The target was thioredoxin from Chitinophaga skermanii, a member of a family of small redox proteins, and the binder was a nanobody.

Target sequence: MIFVTSDNRFESDVLYVDKLVLVDVVAEWCRPCKEMRPIMEELAKTFAGKLIVGLIDLDSNPKTAKHYKIHSIPTFLLFKNGKLVEKIVGAHPMAEFVKHIEKHGSV

Starting nanobody, numbered sequentially rather than by an antibody scheme: EVKLVESGGGLVQPGGSLRLSCAASGSTRGVVSMGWYRQTPGKQRDLVADILDSGEADYGDSVKGRFTISRDNTKNTVYLQMNSLKPEDTAVYYCYGEVFLGPDYWGQGTQVTVSS

The predicted pose of the binder on its target:
Amino acid sequence: MIFVTSDNRFESDVLYVDKLVLVDVVAEWCRPCKEMRPIMEELAKTFAGKLIVGLIDLDSNPKTAKHYKIHSIPTFLLFKNGKLVEKIVGAHPMAEFVKHIEKHGSV
Amino acid sequence: EVKLVESGGGLVQPGGSLRLSCAASGSTRGVVSMGWYRQTPGKQRDLVADILDSGEADYGDSVKGRFTISRDNTKNTVYLQMNSLKPEDTAVYYCYGEVFLGPDYWGQGTQVTVSS
């Protein structure tokens, strides 16, 4: 299951979570972001219990965009125990995300 | 609570170099980036450089190509290598730690003076 977060909830939803958290930075106008959604859902299912997958809207959450230097979307932020360990810019096949998740997690 | 301790400022001739250090201690989990601002009397603090935990860095336009920010995550320390210093670089340099929610953390400042 993919959760939705925001600037005001980001600390509790992402930074103070003791798991891998993958945050998908998106916007309504972004077609590639929508095309990536099935991959994000499959990752959440495949790594259930070890990975949490979240979503944040760029346009309504300027603090997240500023803090993590988001200049294009989709962008994916992978956190391990609250620390940013990967920033993945653009659309990618599922195998690329699996590689990053396995690199930072003992699945 | 995050505590930031700067070092490395001083007096240097034009064209010279300095290296600033900033060590962070305490509860650093909520800190999303670290970096340097500088301030001349009567002006606002201007971004010099900042860096994410991932190593991604940004620079102010006036220092790009001359200054390099880096970090050592094992020591929670950031460094600013300042090369080809100009009199215009004279300022108090502040380390900062950017927090997602709440006020950012600031060091006490260190003076850099570029003068013959």
């Amino acid at each position: 299951m993919i959760f939705v977060t925001s600037d005001n909830r980001f600390e509790s939803d992402v930074l103070y979570v003791d798991k891998l958290v993958l945050v998908d930075v998106v916007a309504e106008w972004c077609r590639p972001c929508k095309e990536m959604r099935p991959i994000m859902e499959e990752l959440a299912k495949t790594f259930a219990g070890k990975l949490i997958v979240g979503l944040i809207d760029l346009d309504s959450n300027p603090k997240t965009a500023k803090h993590y230097k988001i200049h294009s979307i989709p962008t994916f932020l992978l956190f391990k125990n609250g620390k940013l360990v990967e920033k993945i810019v653009g659309a990618h096949p599922m195998a690329e995300f699996v590689k990053h998740i396995e690199k930072h997690g003992s699945v | 609570e995050v505590k930031l301790v700067e070092s490395g400022g001083g007096l240097v001739q034009p064209g010279g170099s300095l290296r600033l250090s900033c060590a962070a201690s305490g509860s650093t989990r909520g800190v999303v980036s670290m970096g340097w601002y500088r301030q001349t009397p009567g002006k606002q603090r201007d971004l010099v450089a900042d860096i994410l935990d991932s190593g991604e860095a940004d620079y102010g336009d006036s220092v790009k190509g001359r200054f390099t920010i880096s970090r050592d995550n094992t020591k929670n320390t950031v460094y600013l290598q300042m090369n080809s210093l100009k009199p215009e670089d004279t300022a108090v340099y502040y380390c900062y730690g950017e927090v997602f929610l709440g006020p950012d953390y600031w060091g006490q400042g260190t003076q850099v003076t570029v003068s013959s």

The site spanned the target's helical residues F10, E11, L15, Y16, T64, H67 and Y68, the loop residue K69, and a strand running from K83 to K87. All structures and outcomes here were computed, and none was checked by experiment. Each mutant was compared with the parent, meaning the best design up to that point.

When D53G was put into CDR2, predicted affinity rose. The aspartate had formed a salt bridge with target K83, whereas glycine only grazed target L84. However, binder T28 gained a hydrogen bond to K83, and glycine may have let the loop settle more comfortably. This mutant became the parent.

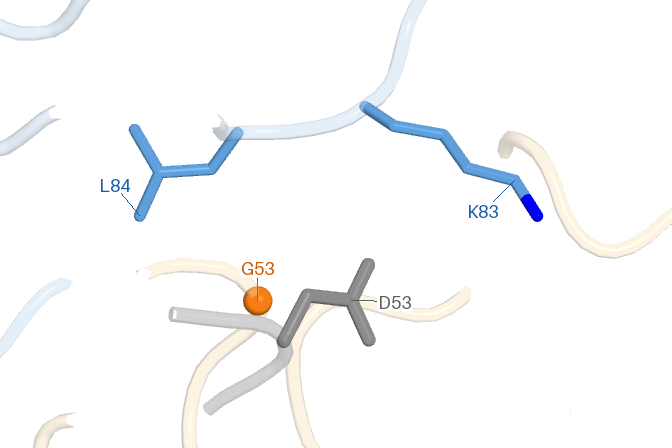
D53G beside target K83 and L84, with the old side chain in gray, the new in orange and target residues in blue. In every panel, a dashed line is a polar contact in that particular model; some don't hold up in repeat predictions, and the text doesn't count them.

L52F, also in CDR2, was predicted to weaken binding greatly. Leucine had nestled against target Y68, K69 and L84, but with phenylalanine the nanobody could not be placed reliably. The rigid ring was probably too bulky for that space.

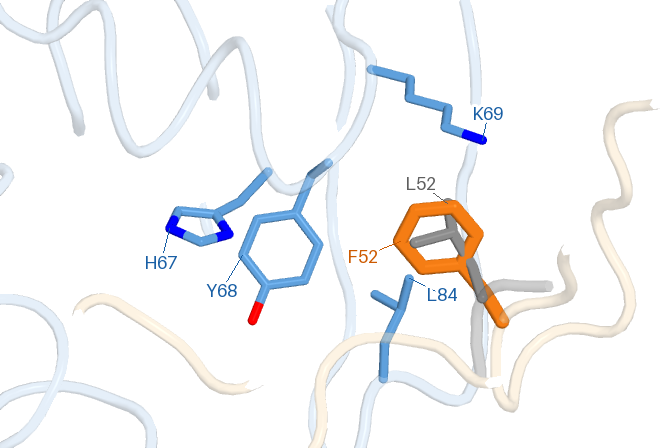
L52F with target H67, Y68, K69 and L84.

E56D was computed to be roughly neutral, so the parent stayed. The shorter acid kept this CDR2 position's salt bridge to target K87, suggesting that the flexible lysine could accommodate either length.

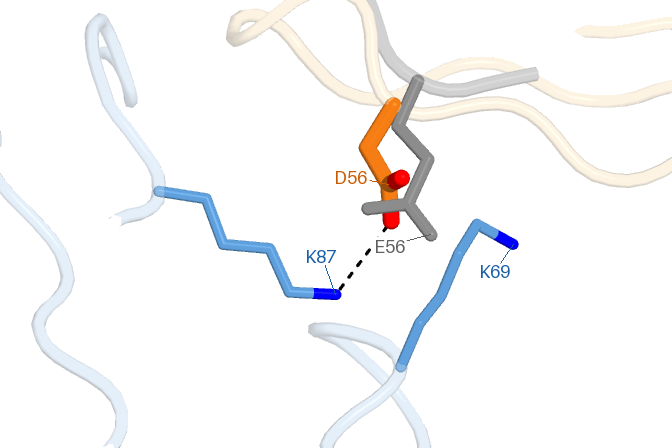
E56D with target K69 and K87.

For S54F, the prediction was much weaker binding. This CDR2 serine had lain against L84 and E86 on the target's strand, and the mutant gave no trustworthy complex. So close an approach probably left little room for a ring.

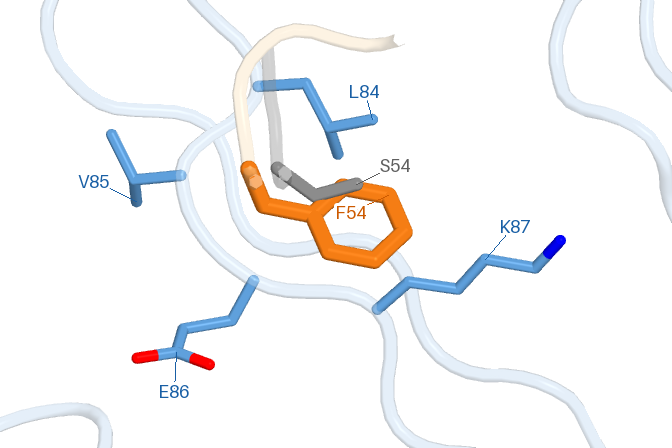
S54F along target residues L84 to K87.

After E98T in CDR3, the modelled interface was about as stable as before, and the parent was kept. Glutamate had packed and hydrogen-bonded with target H67, while threonine made no lasting contact. Binder L101 newly touched target K63, so the lost bond was either compensated or worth little.

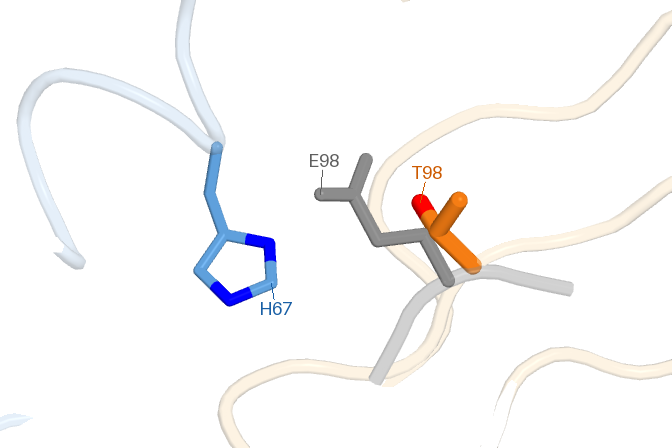
E98T near target H67.

With V32S in CDR1, expected affinity fell. Valine had packed against the rings of target H67 and Y68, and the serine mutant had no dependable binding position. A smaller, polar side chain presumably covered those rings poorly.

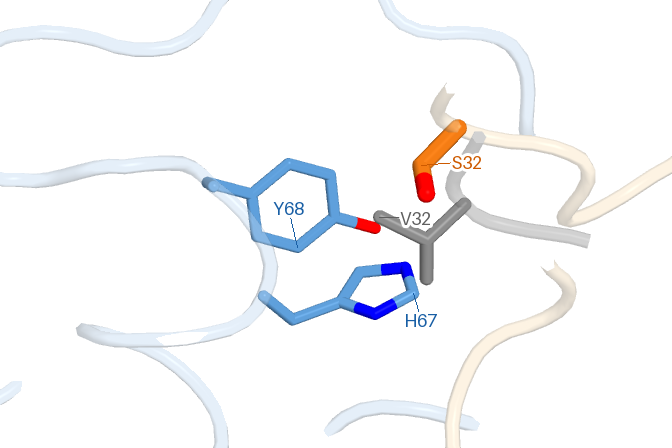
V32S with target H67 and Y68.

L52V was predicted to weaken binding sharply. In place of leucine's packing on target Y68, K69 and L84, there was no convincing docked arrangement. Valine is hydrophobic too, so reach and shape seemed to matter as well as greasiness.

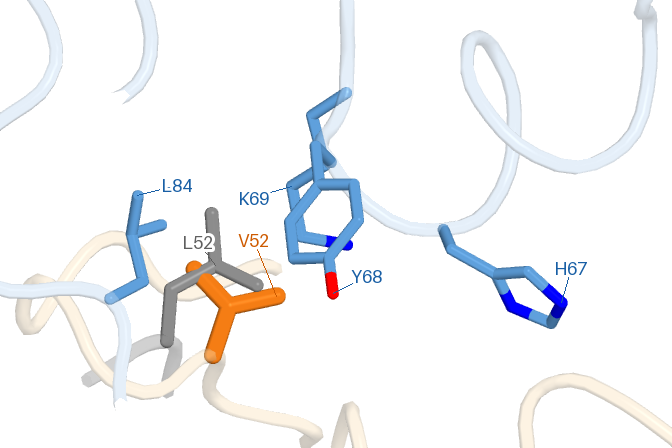
L52V with target H67, Y68, K69 and L84.

V32Y was a large predicted loss. Valine's fit against target H67 and Y68 gave way to an uncertain complex, probably because tyrosine crowded them. Together with the serine result, this suggested a spot suited to a compact nonpolar group.

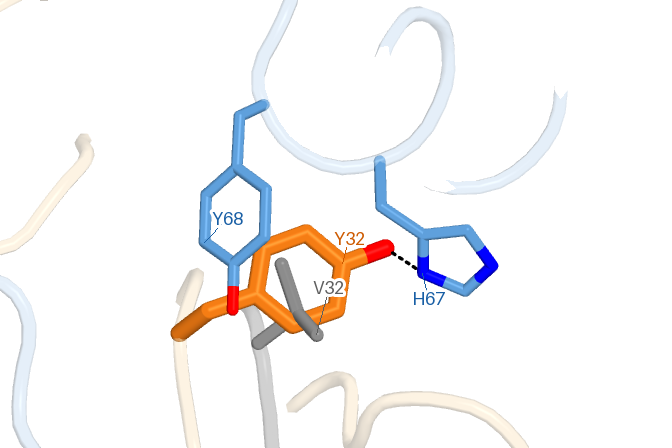
V32Y with target H67 and Y68.

The prediction for D50E in CDR2 was reduced binding. Glutamate retained aspartate's salt bridge to target K69 and also packed against it, so the contacts did not explain the decline.

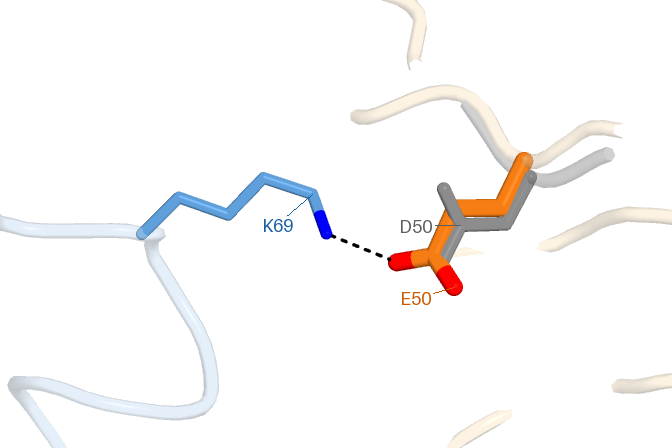
D50E beside target K69.

S54R left the modelled interface far less stable. Serine had rested on target L84 and E86, and although arginine could in principle pair with that glutamate, no credible complex emerged. As with phenylalanine, size was the likely obstacle.

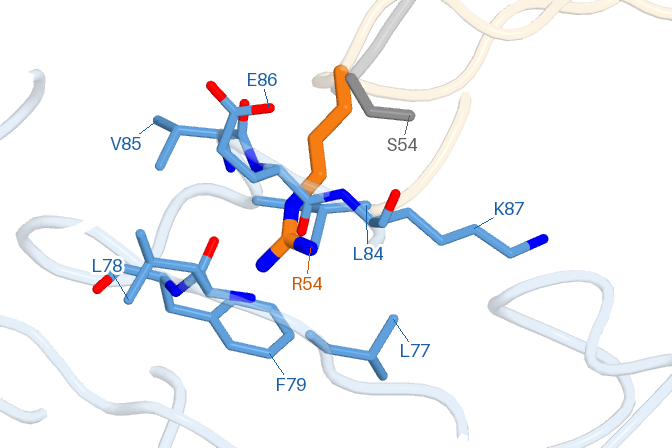
S54R laid onto the earlier design's pose, with target L77 to F79 and L84 to K87.

When F100Y was put into CDR3, predicted affinity rose substantially. Phenylalanine had sat among target D7, F10, E11, L15, T64, H67 and Y68. Tyrosine kept most of that packing and added hydrogen bonds to T64 and the backbone of D7. Its hydroxyl probably satisfied polar groups lining an otherwise largely hydrophobic pocket.

Next door, binder L101 moved from target E11 to K63 and took over a backbone hydrogen bond to H67, while binder S54 gained contact with target K87. This mutant, carrying D53G+F100Y, became the parent.

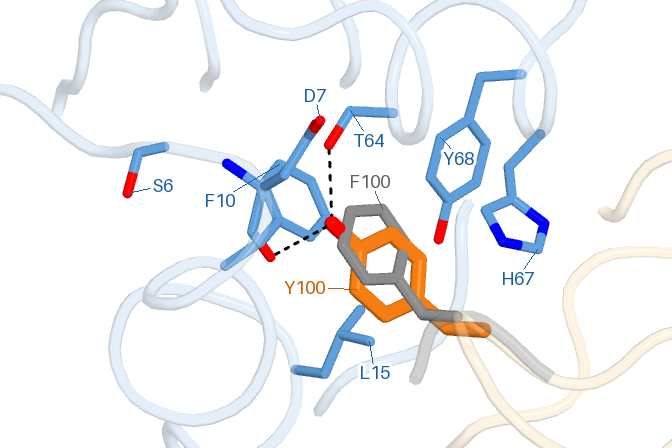
F100Y among target S6, D7, F10, L15, T64, H67 and Y68.

D50L was predicted to weaken binding. The salt bridge to target K69 vanished, and leucine found no consistent partner. Binder L52 also lost touch with target K69 and L84, and binder S54 with target K87, suggesting that CDR2 had loosened. Charge could not be the whole story, since glutamate had also fared worse here.

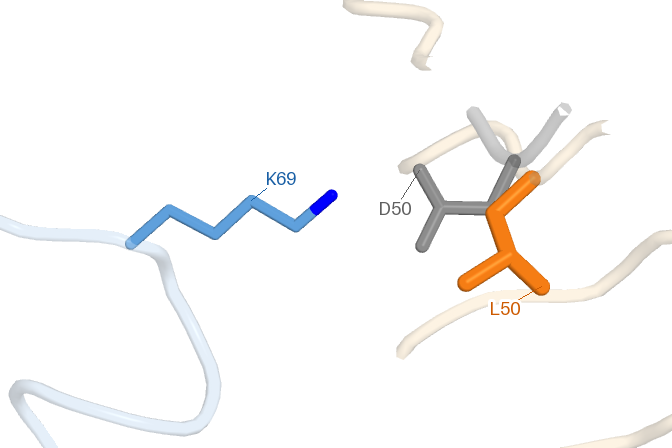
D50L near target K69.

D50W+L101E was close to neutral in the calculations and was not carried forward. In CDR2, tryptophan replaced the salt bridge to target K69 with packing, while binder L52 lost its contact with that lysine. In CDR3, glutamate exchanged leucine's packing on target K63 for a salt bridge, but lost the backbone bond to H67 and approached the like-charged E11. Binder Y100 gained contacts with target D7 and K63, and binder R29 lost some with target L15 and G82. Gains and losses may have cancelled, but the two replacements could not be judged separately.

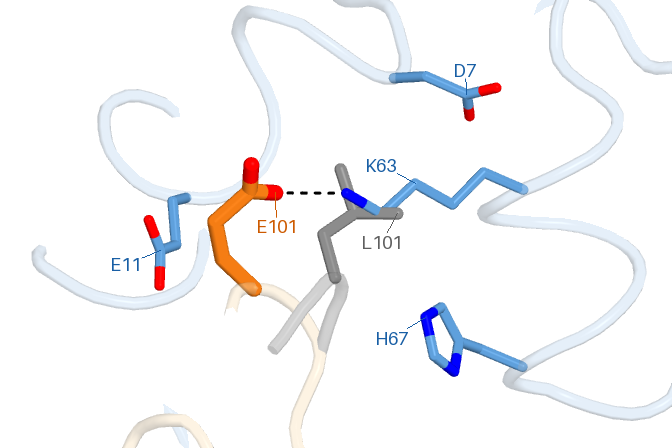
L101E with target D7, E11, K63 and H67.

For G53A, the prediction was a steep drop in binding. Glycine had only brushed target L84 and V85, yet adding a methyl group left the complex unresolved. The loop may have favored glycine's backbone freedom. Simple crowding was an incomplete explanation, because the larger aspartate had been accommodated in the starting design.

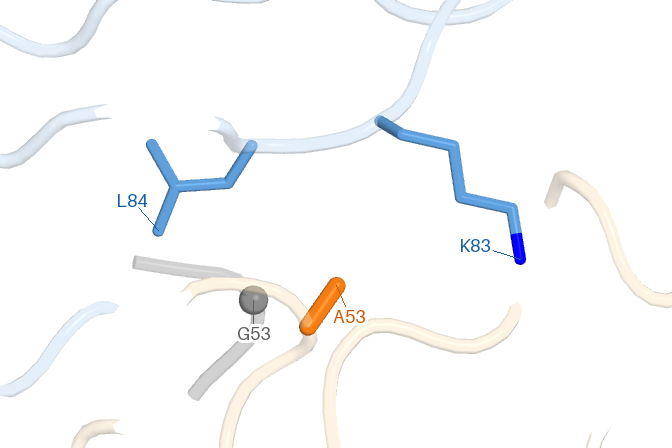
G53A beside target K83 and L84.

After L52S, the computed interface was much less stable. Serine kept contact with target K69 but not Y68 or L84. The nanobody shifted, losing the binder's D50 salt bridge to target K69 and its T28 hydrogen bond to target K83. New hydrogen bonds, from binder S27 and G30 to target Y16 and from binder S33 to target H67, did not make up the difference. With larger, shorter and polar substitutes all faring badly, leucine appeared to anchor CDR2 through a close fit.

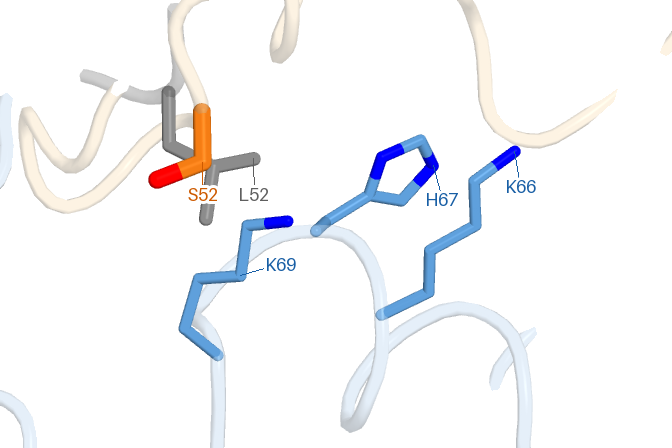
L52S with target K66, H67 and K69, the old binder laid onto the new pose.

With G30R+L101M, predicted affinity rose. In CDR1, glycine had made no stable contact, whereas arginine packed on target E11 and Y16 and formed a salt bridge with E11. In CDR3, methionine preserved leucine's contacts with target K63 and H67 and also reached D7. Binder R29 lost its packing on target L15. This comparison alone could not divide the credit, and the double mutant became the parent.

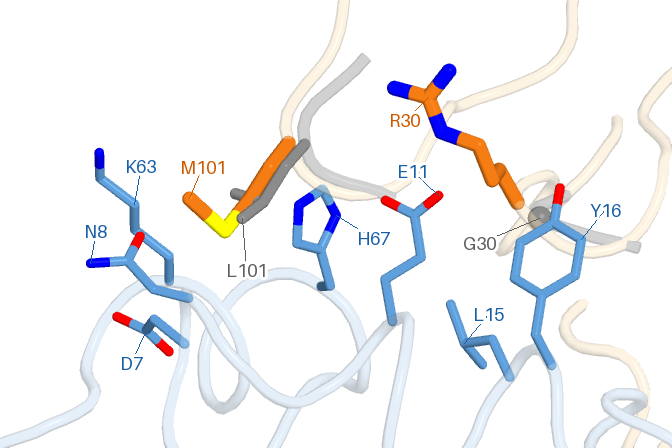
G30R+L101M with target D7, N8, E11, L15, Y16, K63 and H67.

The reversion M101L was predicted to leave binding about the same, so methionine stayed. Leucine gave up target D7 but kept the K63 packing and the backbone bond to H67. This pointed to G30R as the main source of the preceding gain, plausibly because its positive charge suited target E11.

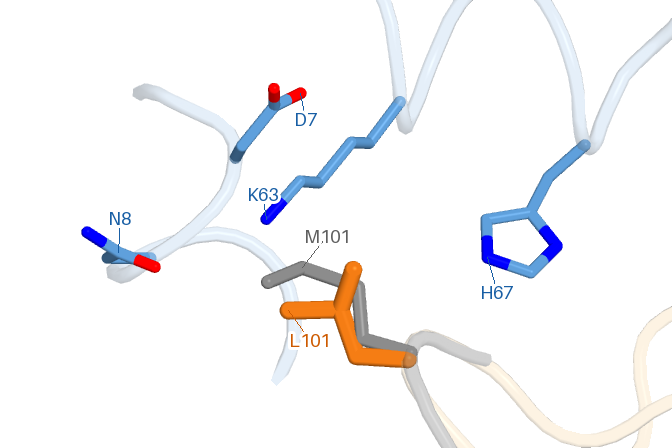
M101L with target D7, N8, K63 and H67.

The best design overall was D53G+F100Y+G30R+L101M. It had a confidently modelled interface and was predicted to bind far better than the starting nanobody.

Final sequence: EVKLVESGGGLVQPGGSLRLSCAASGSTRRVVSMGWYRQTPGKQRDLVADILGSGEADYGDSVKGRFTISRDNTKNTVYLQMNSLKPEDTAVYYCYGEVYMGPDYWGQGTQVTVSS

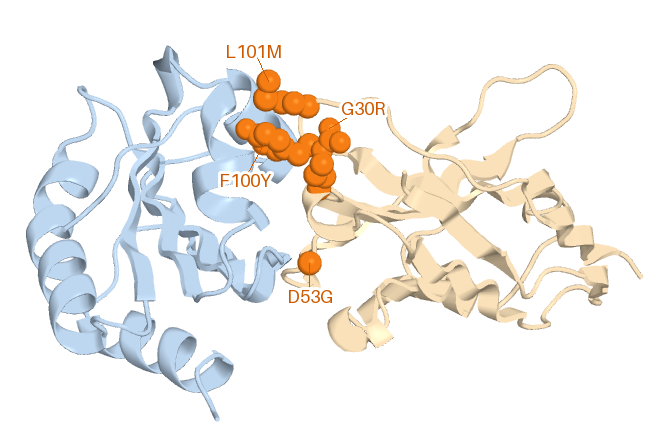
The final complex, with the target in pale blue, the binder in pale orange and side chains that differ from the start as orange spheres.

For this target, the predictions favored an interface built on three closely fitted binder residues. Y100 filled the pocket around target F10, L15 and Y68 while hydrogen-bonding to T64 and the D7 backbone. L52 lay between target Y68, K69 and L84, and V32 covered target H67 and Y68. Beside the target's strand, the predictions preferred glycine at binder position 53 and the small serine at 54.

Around this core, the favored design matched charges, with binder R30 facing target E11, binder D50 facing target K69, and either acid at binder position 56 facing target K87. Binder R29 and D58 paired with target D18 and K69, although neither was varied. Binder positions 98 and 101 were more forgiving. The predictions argued against changing side-chain size at 32 or 52, adding bulk at 54, and placing alanine at 53 or glutamate or leucine at 50.